User: What surface does this minibinder cover on its target, a single-stranded DNA-binding protein from a Geodermatophilaceae bacterium?

The target, possibly one domain of the protein: MSLAVIDTNDVHLIGRLAEEPVHKTMPSGDAAVSFRLVVRRPPAAVRRQNTDSIECTSYRAATVKAAAGWAAGDVFEVHGALHRRFWRDGAATRSAYEVDVRTVRRVSRAPATKPRRSPVTTGAA

The starting binder: MSLAEILRLFREDPELREEFVAFMAKAYGMDPEAAEELRRFLLREGATEAEAEEFLDELGRRGVDINLSGFLLTMRNFIRRWRERRRRQ

Expert: It covers a patch of strands and loops. The binder's helix 2 lies against the target's Pro27 and Ser28, and helix 4 against Phe86. The loop that follows reaches the target's Met26, Tyr59 and Arg85, while helix 5 meets Asp30, Tyr59 and Asp100. All structures here are predictions, and every effect on binding is computed from them, not measured.

User: What does A27E do in the binder's helix 2?

Expert: The calculation strongly disfavors it. The binder's Ala27 rests against the target's Pro27, and with glutamate there, no reliable complex emerges. A long, charged side chain probably suits this close, nonpolar contact poorly.

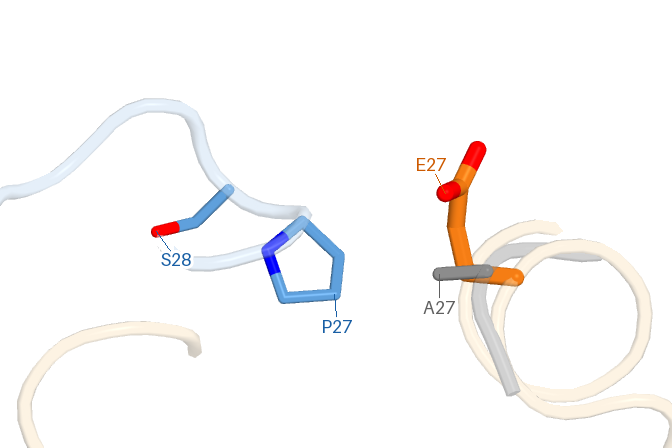
A27E beside the target's Pro27 and Ser28, with the old side chain gray, the new one orange and target residues blue. Here and below, any dashes link polar atoms that lie close in one sampled model; the discussion ignores those that don't recur across predictions.

User: And A27Y+I66L?

Expert: Predicted affinity is far lower than for the starting design. The binder's Ala27 and Ile66 touch the target's Pro27 and Met26, respectively, and the variant has no dependable pose. Tyrosine may be too bulky, but leucine's different branching could also matter.

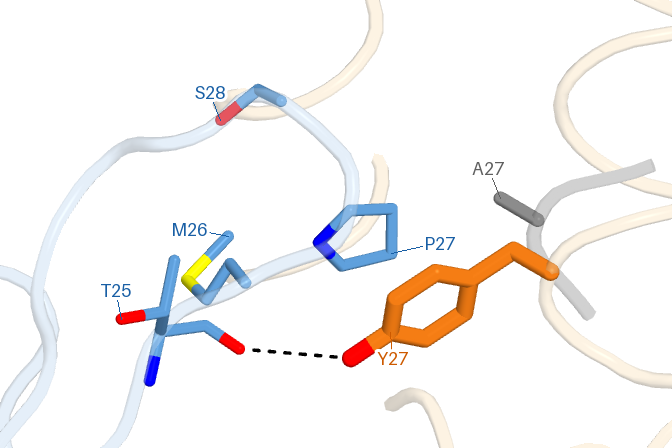
A27Y with the target's Thr25, Met26, Pro27 and Ser28.

User: What about D57N+G60V, in helix 4?

Expert: Computed binding goes up, making this the best design so far. The binder's Gly60 only grazes the target's Phe86 and Thr93, whereas Val60 packs against Phe86 and Trp87. Position 57 stays marginal, brushing Arg84 and Phe86 before and only Phe86 afterward.

Elsewhere, the binder's Thr74 gains hydrogen bonds to the target's Ser28 and Asp30, and Ile66 loses its contact with Met26. Valine against aromatic rings is a plausible source of the gain, though the two mutations aren't separated.

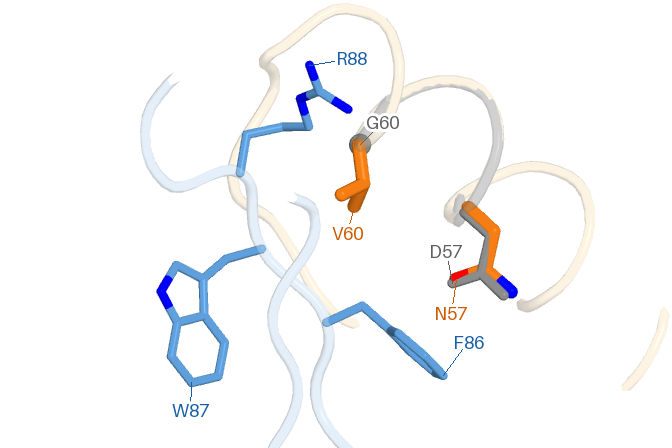
G60V and D57N near the target's Phe86, Trp87 and Arg88, with the old binder laid onto the new pose.

User: How does N67T fare on top of those?

Expert: It brings a predicted gain and is carried forward. By now the binder's loop residue Asn67 forms a hydrogen bond to the target's Tyr59. Threonine preserves that bond and also leans on the target's Arg85, so its hydroxyl and methyl groups seem to suit a spot needing both polarity and packing.

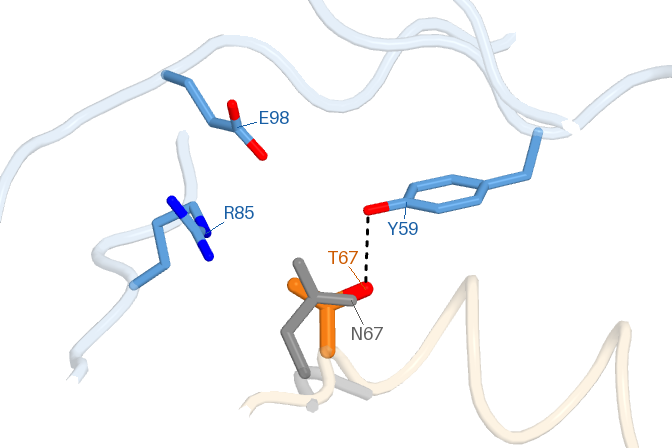
N67T among the target's Tyr59, Arg85 and Glu98.

User: What happens with S69I, in helix 5?

Expert: This variant is predicted to bind much worse than the best design so far. The binder's Ser69 sits against the target's Tyr59 and forms a hydrogen bond to Asp100. Isoleucine is larger and has no hydroxyl, which may explain why the complex can't be placed with confidence.

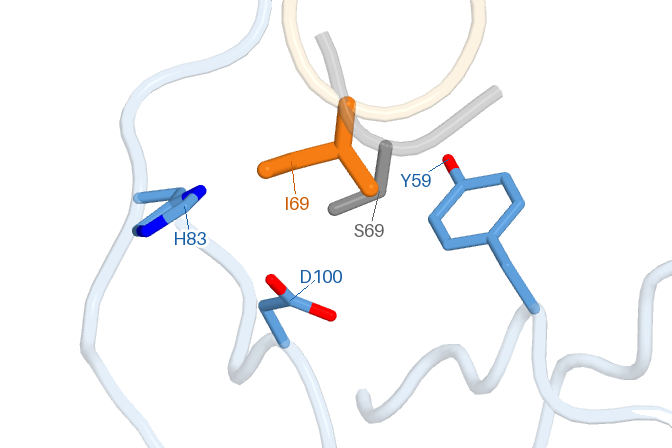
S69I with the target's Tyr59, His83 and Asp100.

User: And F23Y+N77Q?

Expert: The pair gives a large predicted loss. The binder's Phe23 packs against the target's Ser28, and Asn77 forms a hydrogen bond to Asp30. The variant yields no trustworthy pose, so either the added hydroxyl or the longer amide could be responsible.

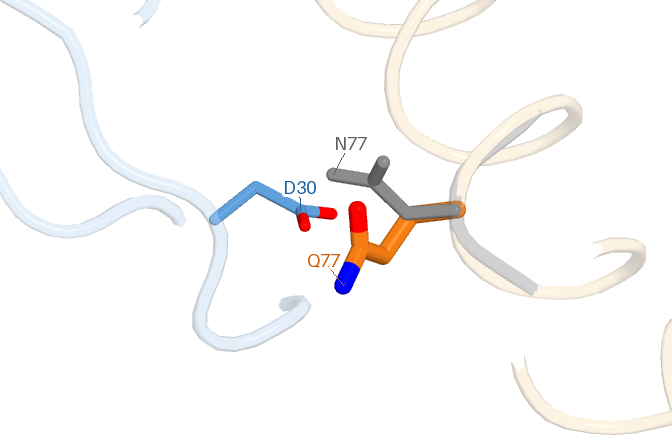
N77Q near the target's Asp30, with the variant laid onto the earlier design's pose.

User: What does G70V do?

Expert: Computed binding falls sharply. The binder's Gly70, in helix 5, makes only glancing contact with the target's Met26 and Tyr59, yet valine leaves no convincing complex. Glycine may be what lets the helix approach so closely.

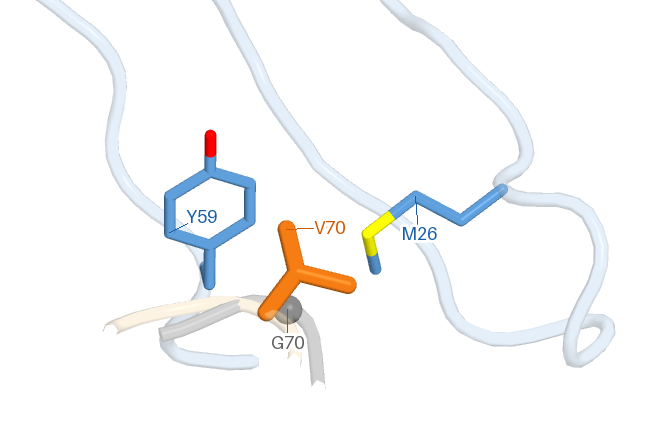
G70V by the target's Met26 and Tyr59.

User: How about Y28K, back in helix 2?

Expert: It is heavily disfavored by the calculation. The binder's Tyr28 lies against the target's Pro27, and aromatic rings generally pair well with proline. Lysine substitutes a flexible, charged chain, and the pose becomes uncertain.

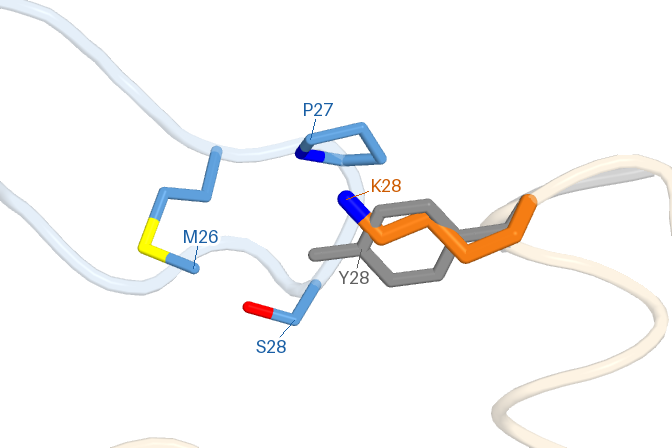
Y28K near the target's Met26, Pro27 and Ser28, with the variant laid onto the earlier design's pose.

User: What comes of V60A+N77R?

Expert: Predicted affinity drops a long way, with no reliable pose. Alanine offers less surface to the target's Phe86 than the binder's Val60 does. Arginine could in principle pair with the target's Asp30, but is much longer than Asn77, which bonds to it. Either mutation might account for the loss.

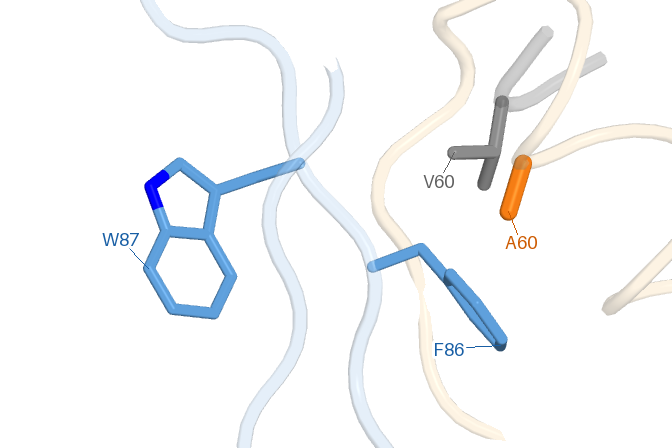
V60A beside the target's Phe86 and Trp87.

User: And Y28F?

Expert: That is a large predicted loss. The binder's Phe28 still meets the target's Pro27 and adds contact with Ser28, while Thr74 loses its hydrogen bonds to Ser28 and Asp30. Removing the tyrosine hydroxyl may shift how the binder sits, but these contacts don't fully explain so large a drop.

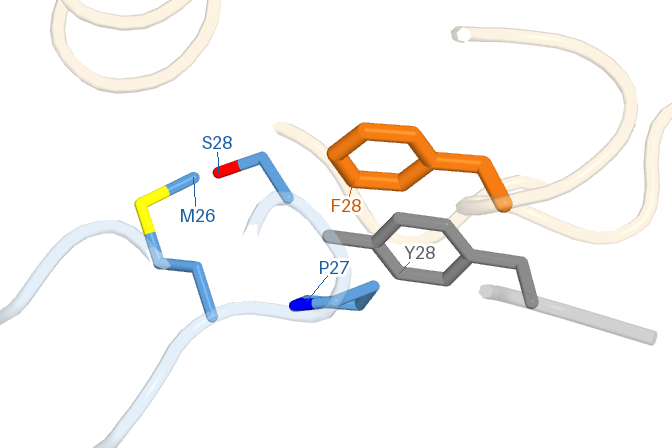
Y28F with the target's Met26, Pro27 and Ser28.

User: What is the result for F23G+A27P?

Expert: The variant is predicted to bind far worse, and its placement is unresolved. Glycine removes the binder ring that touches the target's Ser28, and proline replaces the alanine facing Pro27. Both tend to destabilize helices, so helix 2 itself may suffer.

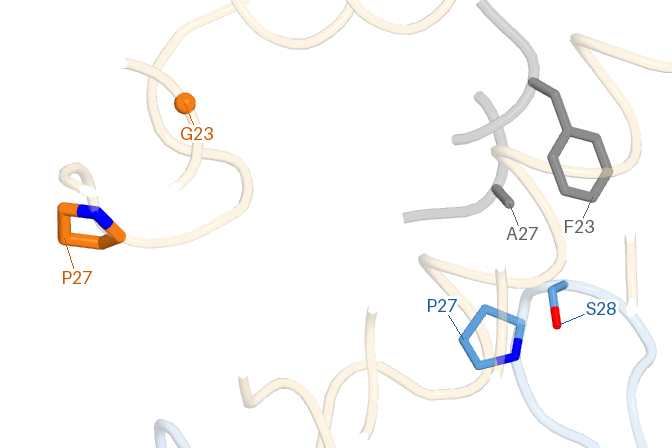
A27P and F23G near the target's Pro27 and Ser28, with the variant laid onto the earlier design's pose.

User: What about Y28Q?

Expert: Computed binding goes down steeply. Glutamine takes away the binder's ring at the target's Pro27, and no credible pose remains. With lysine and phenylalanine also disfavored, the position appears to need both tyrosine's ring and its hydroxyl.

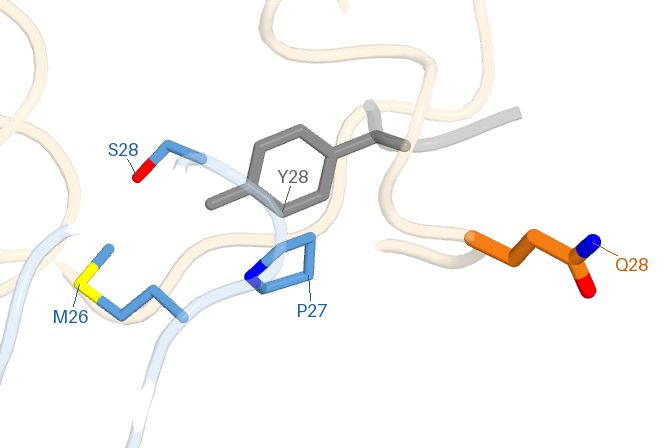
Y28Q near the target's Met26, Pro27 and Ser28, with the variant laid onto the earlier design's pose.

User: How does G70V+N77Q do?

Expert: Predicted affinity is much lower. The mutations alter the binder's light contact with the target's Met26 and Tyr59 and its hydrogen-bonding partner for Asp30, leaving no dependable complex. G70V does that alone, so this reveals little about glutamine.

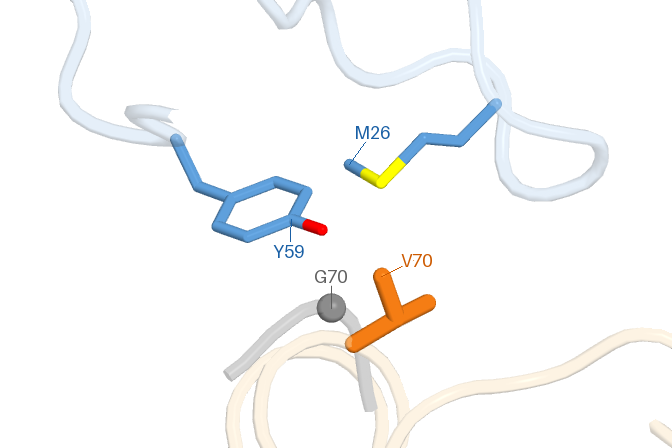
G70V next to the target's Met26 and Tyr59.

User: And S69I+G70I?

Expert: The calculation strongly disfavors it and settles on no clear pose. The binder loses the hydroxyl that bonds to the target's Asp100, and two branched side chains replace small residues facing Tyr59. Crowding is plausible, although S69I is enough for a large loss by itself.

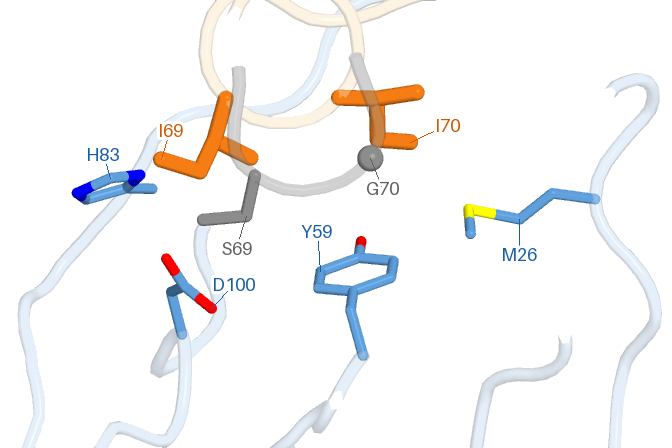
S69I and G70I with the target's Met26, Tyr59, His83 and Asp100.

User: What does G70E give?

Expert: A large predicted loss. Glutamate puts bulk and charge where the binder's glycine skims the target's Met26 and Tyr59, and the pose is unreliable. Since nonpolar valine is also disfavored, lack of room is the simplest shared explanation.

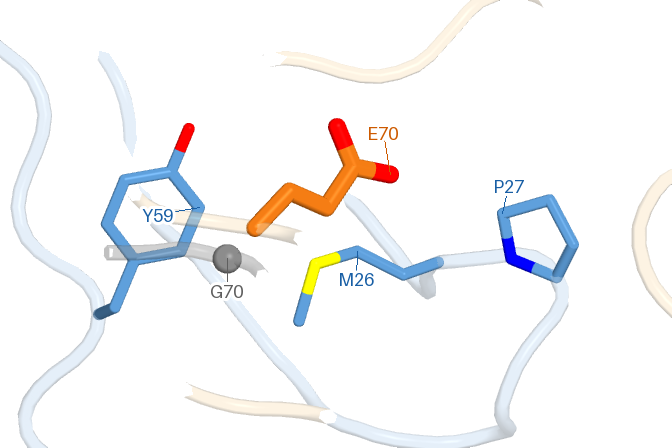
G70E near the target's Met26, Pro27 and Tyr59.

User: How about S69P?

Expert: It is predicted to bind much worse, with no well-defined complex. The binder's Ser69 touches the target's Tyr59 and bonds to Asp100. Proline, like isoleucine, cannot donate that hydrogen bond, which suggests the hydroxyl matters, though proline also constrains the backbone.

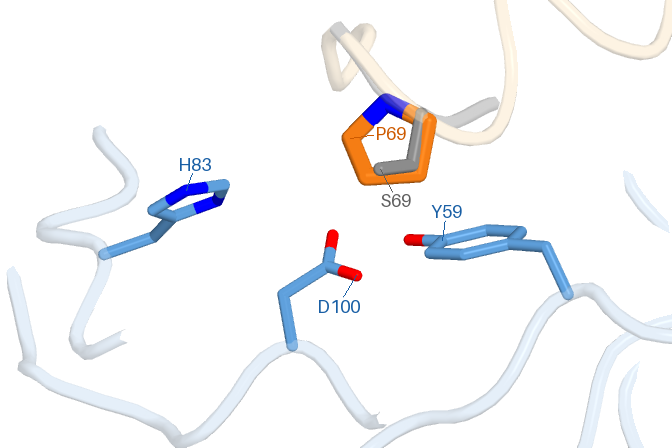
S69P near the target's Tyr59, His83 and Asp100, with the variant laid onto the earlier design's pose.

User: What happens with T74V, in helix 5?

Expert: The calculation favors it, and it becomes the best design so far. The binder's Thr74 packs on the target's Ser28 and forms hydrogen bonds to Ser28 and Asp30. Valine, similar in shape, gives up both bonds but keeps the Ser28 packing and adds Met26. The binder's Ile66 also regains contact with Met26.

Nonpolar packing seems to be worth more here than those bonds, so their loss is unlikely to be the whole explanation for Y28F.

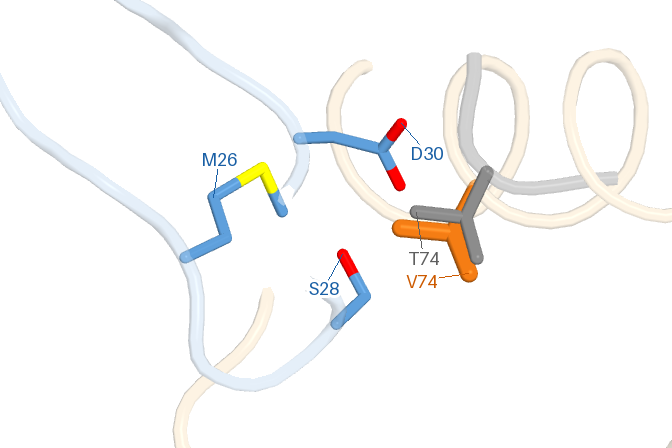
T74V with the target's Met26, Ser28 and Asp30.

User: And F23M?

Expert: Predicted affinity is lower, so the binder keeps Phe23. Both side chains rest against the target's Ser28, and the contacts don't explain the difference. A rigid ring may fill the space better than flexible methionine.

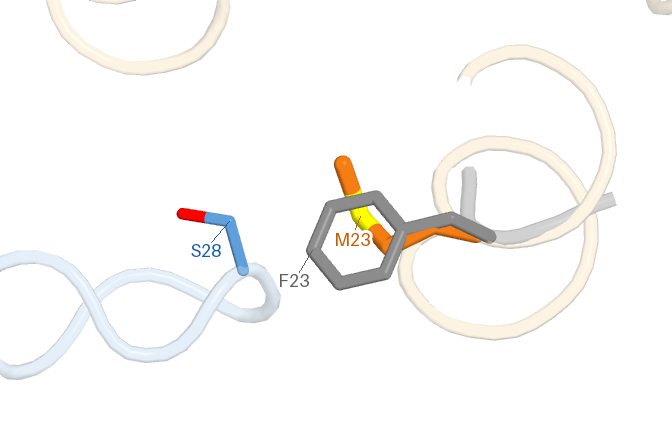
F23M beside the target's Ser28.

User: Which design comes out best overall?

Expert: The one carrying D57N+G60V+N67T+T74V. It is predicted to bind far better than the starting design, with a confidently modelled interface.

Its sequence: MSLAEILRLFREDPELREEFVAFMAKAYGMDPEAAEELRRFLLREGATEAEAEEFLNELVRRGVDITLSGFLLVMRNFIRRWRERRRRQ

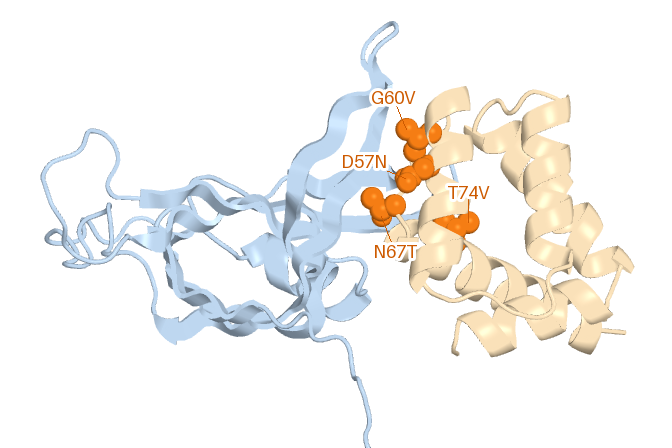
The whole final complex, with the target pale blue, the binder pale orange and side chains that differ from the start as orange spheres.

User: So what does this target want from a binder?

Expert: The predictions favor compact, branched side chains at three binder positions: Val74 against the target's Met26 and Ser28, Thr67 bonding to Tyr59 while touching Arg85, and Val60 against Phe86 and Trp87. The evidence for Val60 is less direct, since it arrives with Asn57.

Around the target's Pro27 and Ser28, they favor the binder's aromatic Phe23, small Ala27 and Tyr28 with its hydroxyl. Near the target's Tyr59, they favor Gly70, which takes almost no room, and Ser69, which bonds to Asp100.

The final model also has salt bridges from the binder's Asp65 to the target's Arg85 and from Arg81 to Asp30. The binder's Asn77 bonds to Asp30, Ile66 packs on Met26, and Leu73 on Asp30 and Tyr59, but none of these five binder residues is tested alone.

The calculations argue against added bulk or lost hydrogen bonding at binder position 69, a side chain at 70, glutamate at 27, and replacing the aromatic residues at 23 and 28.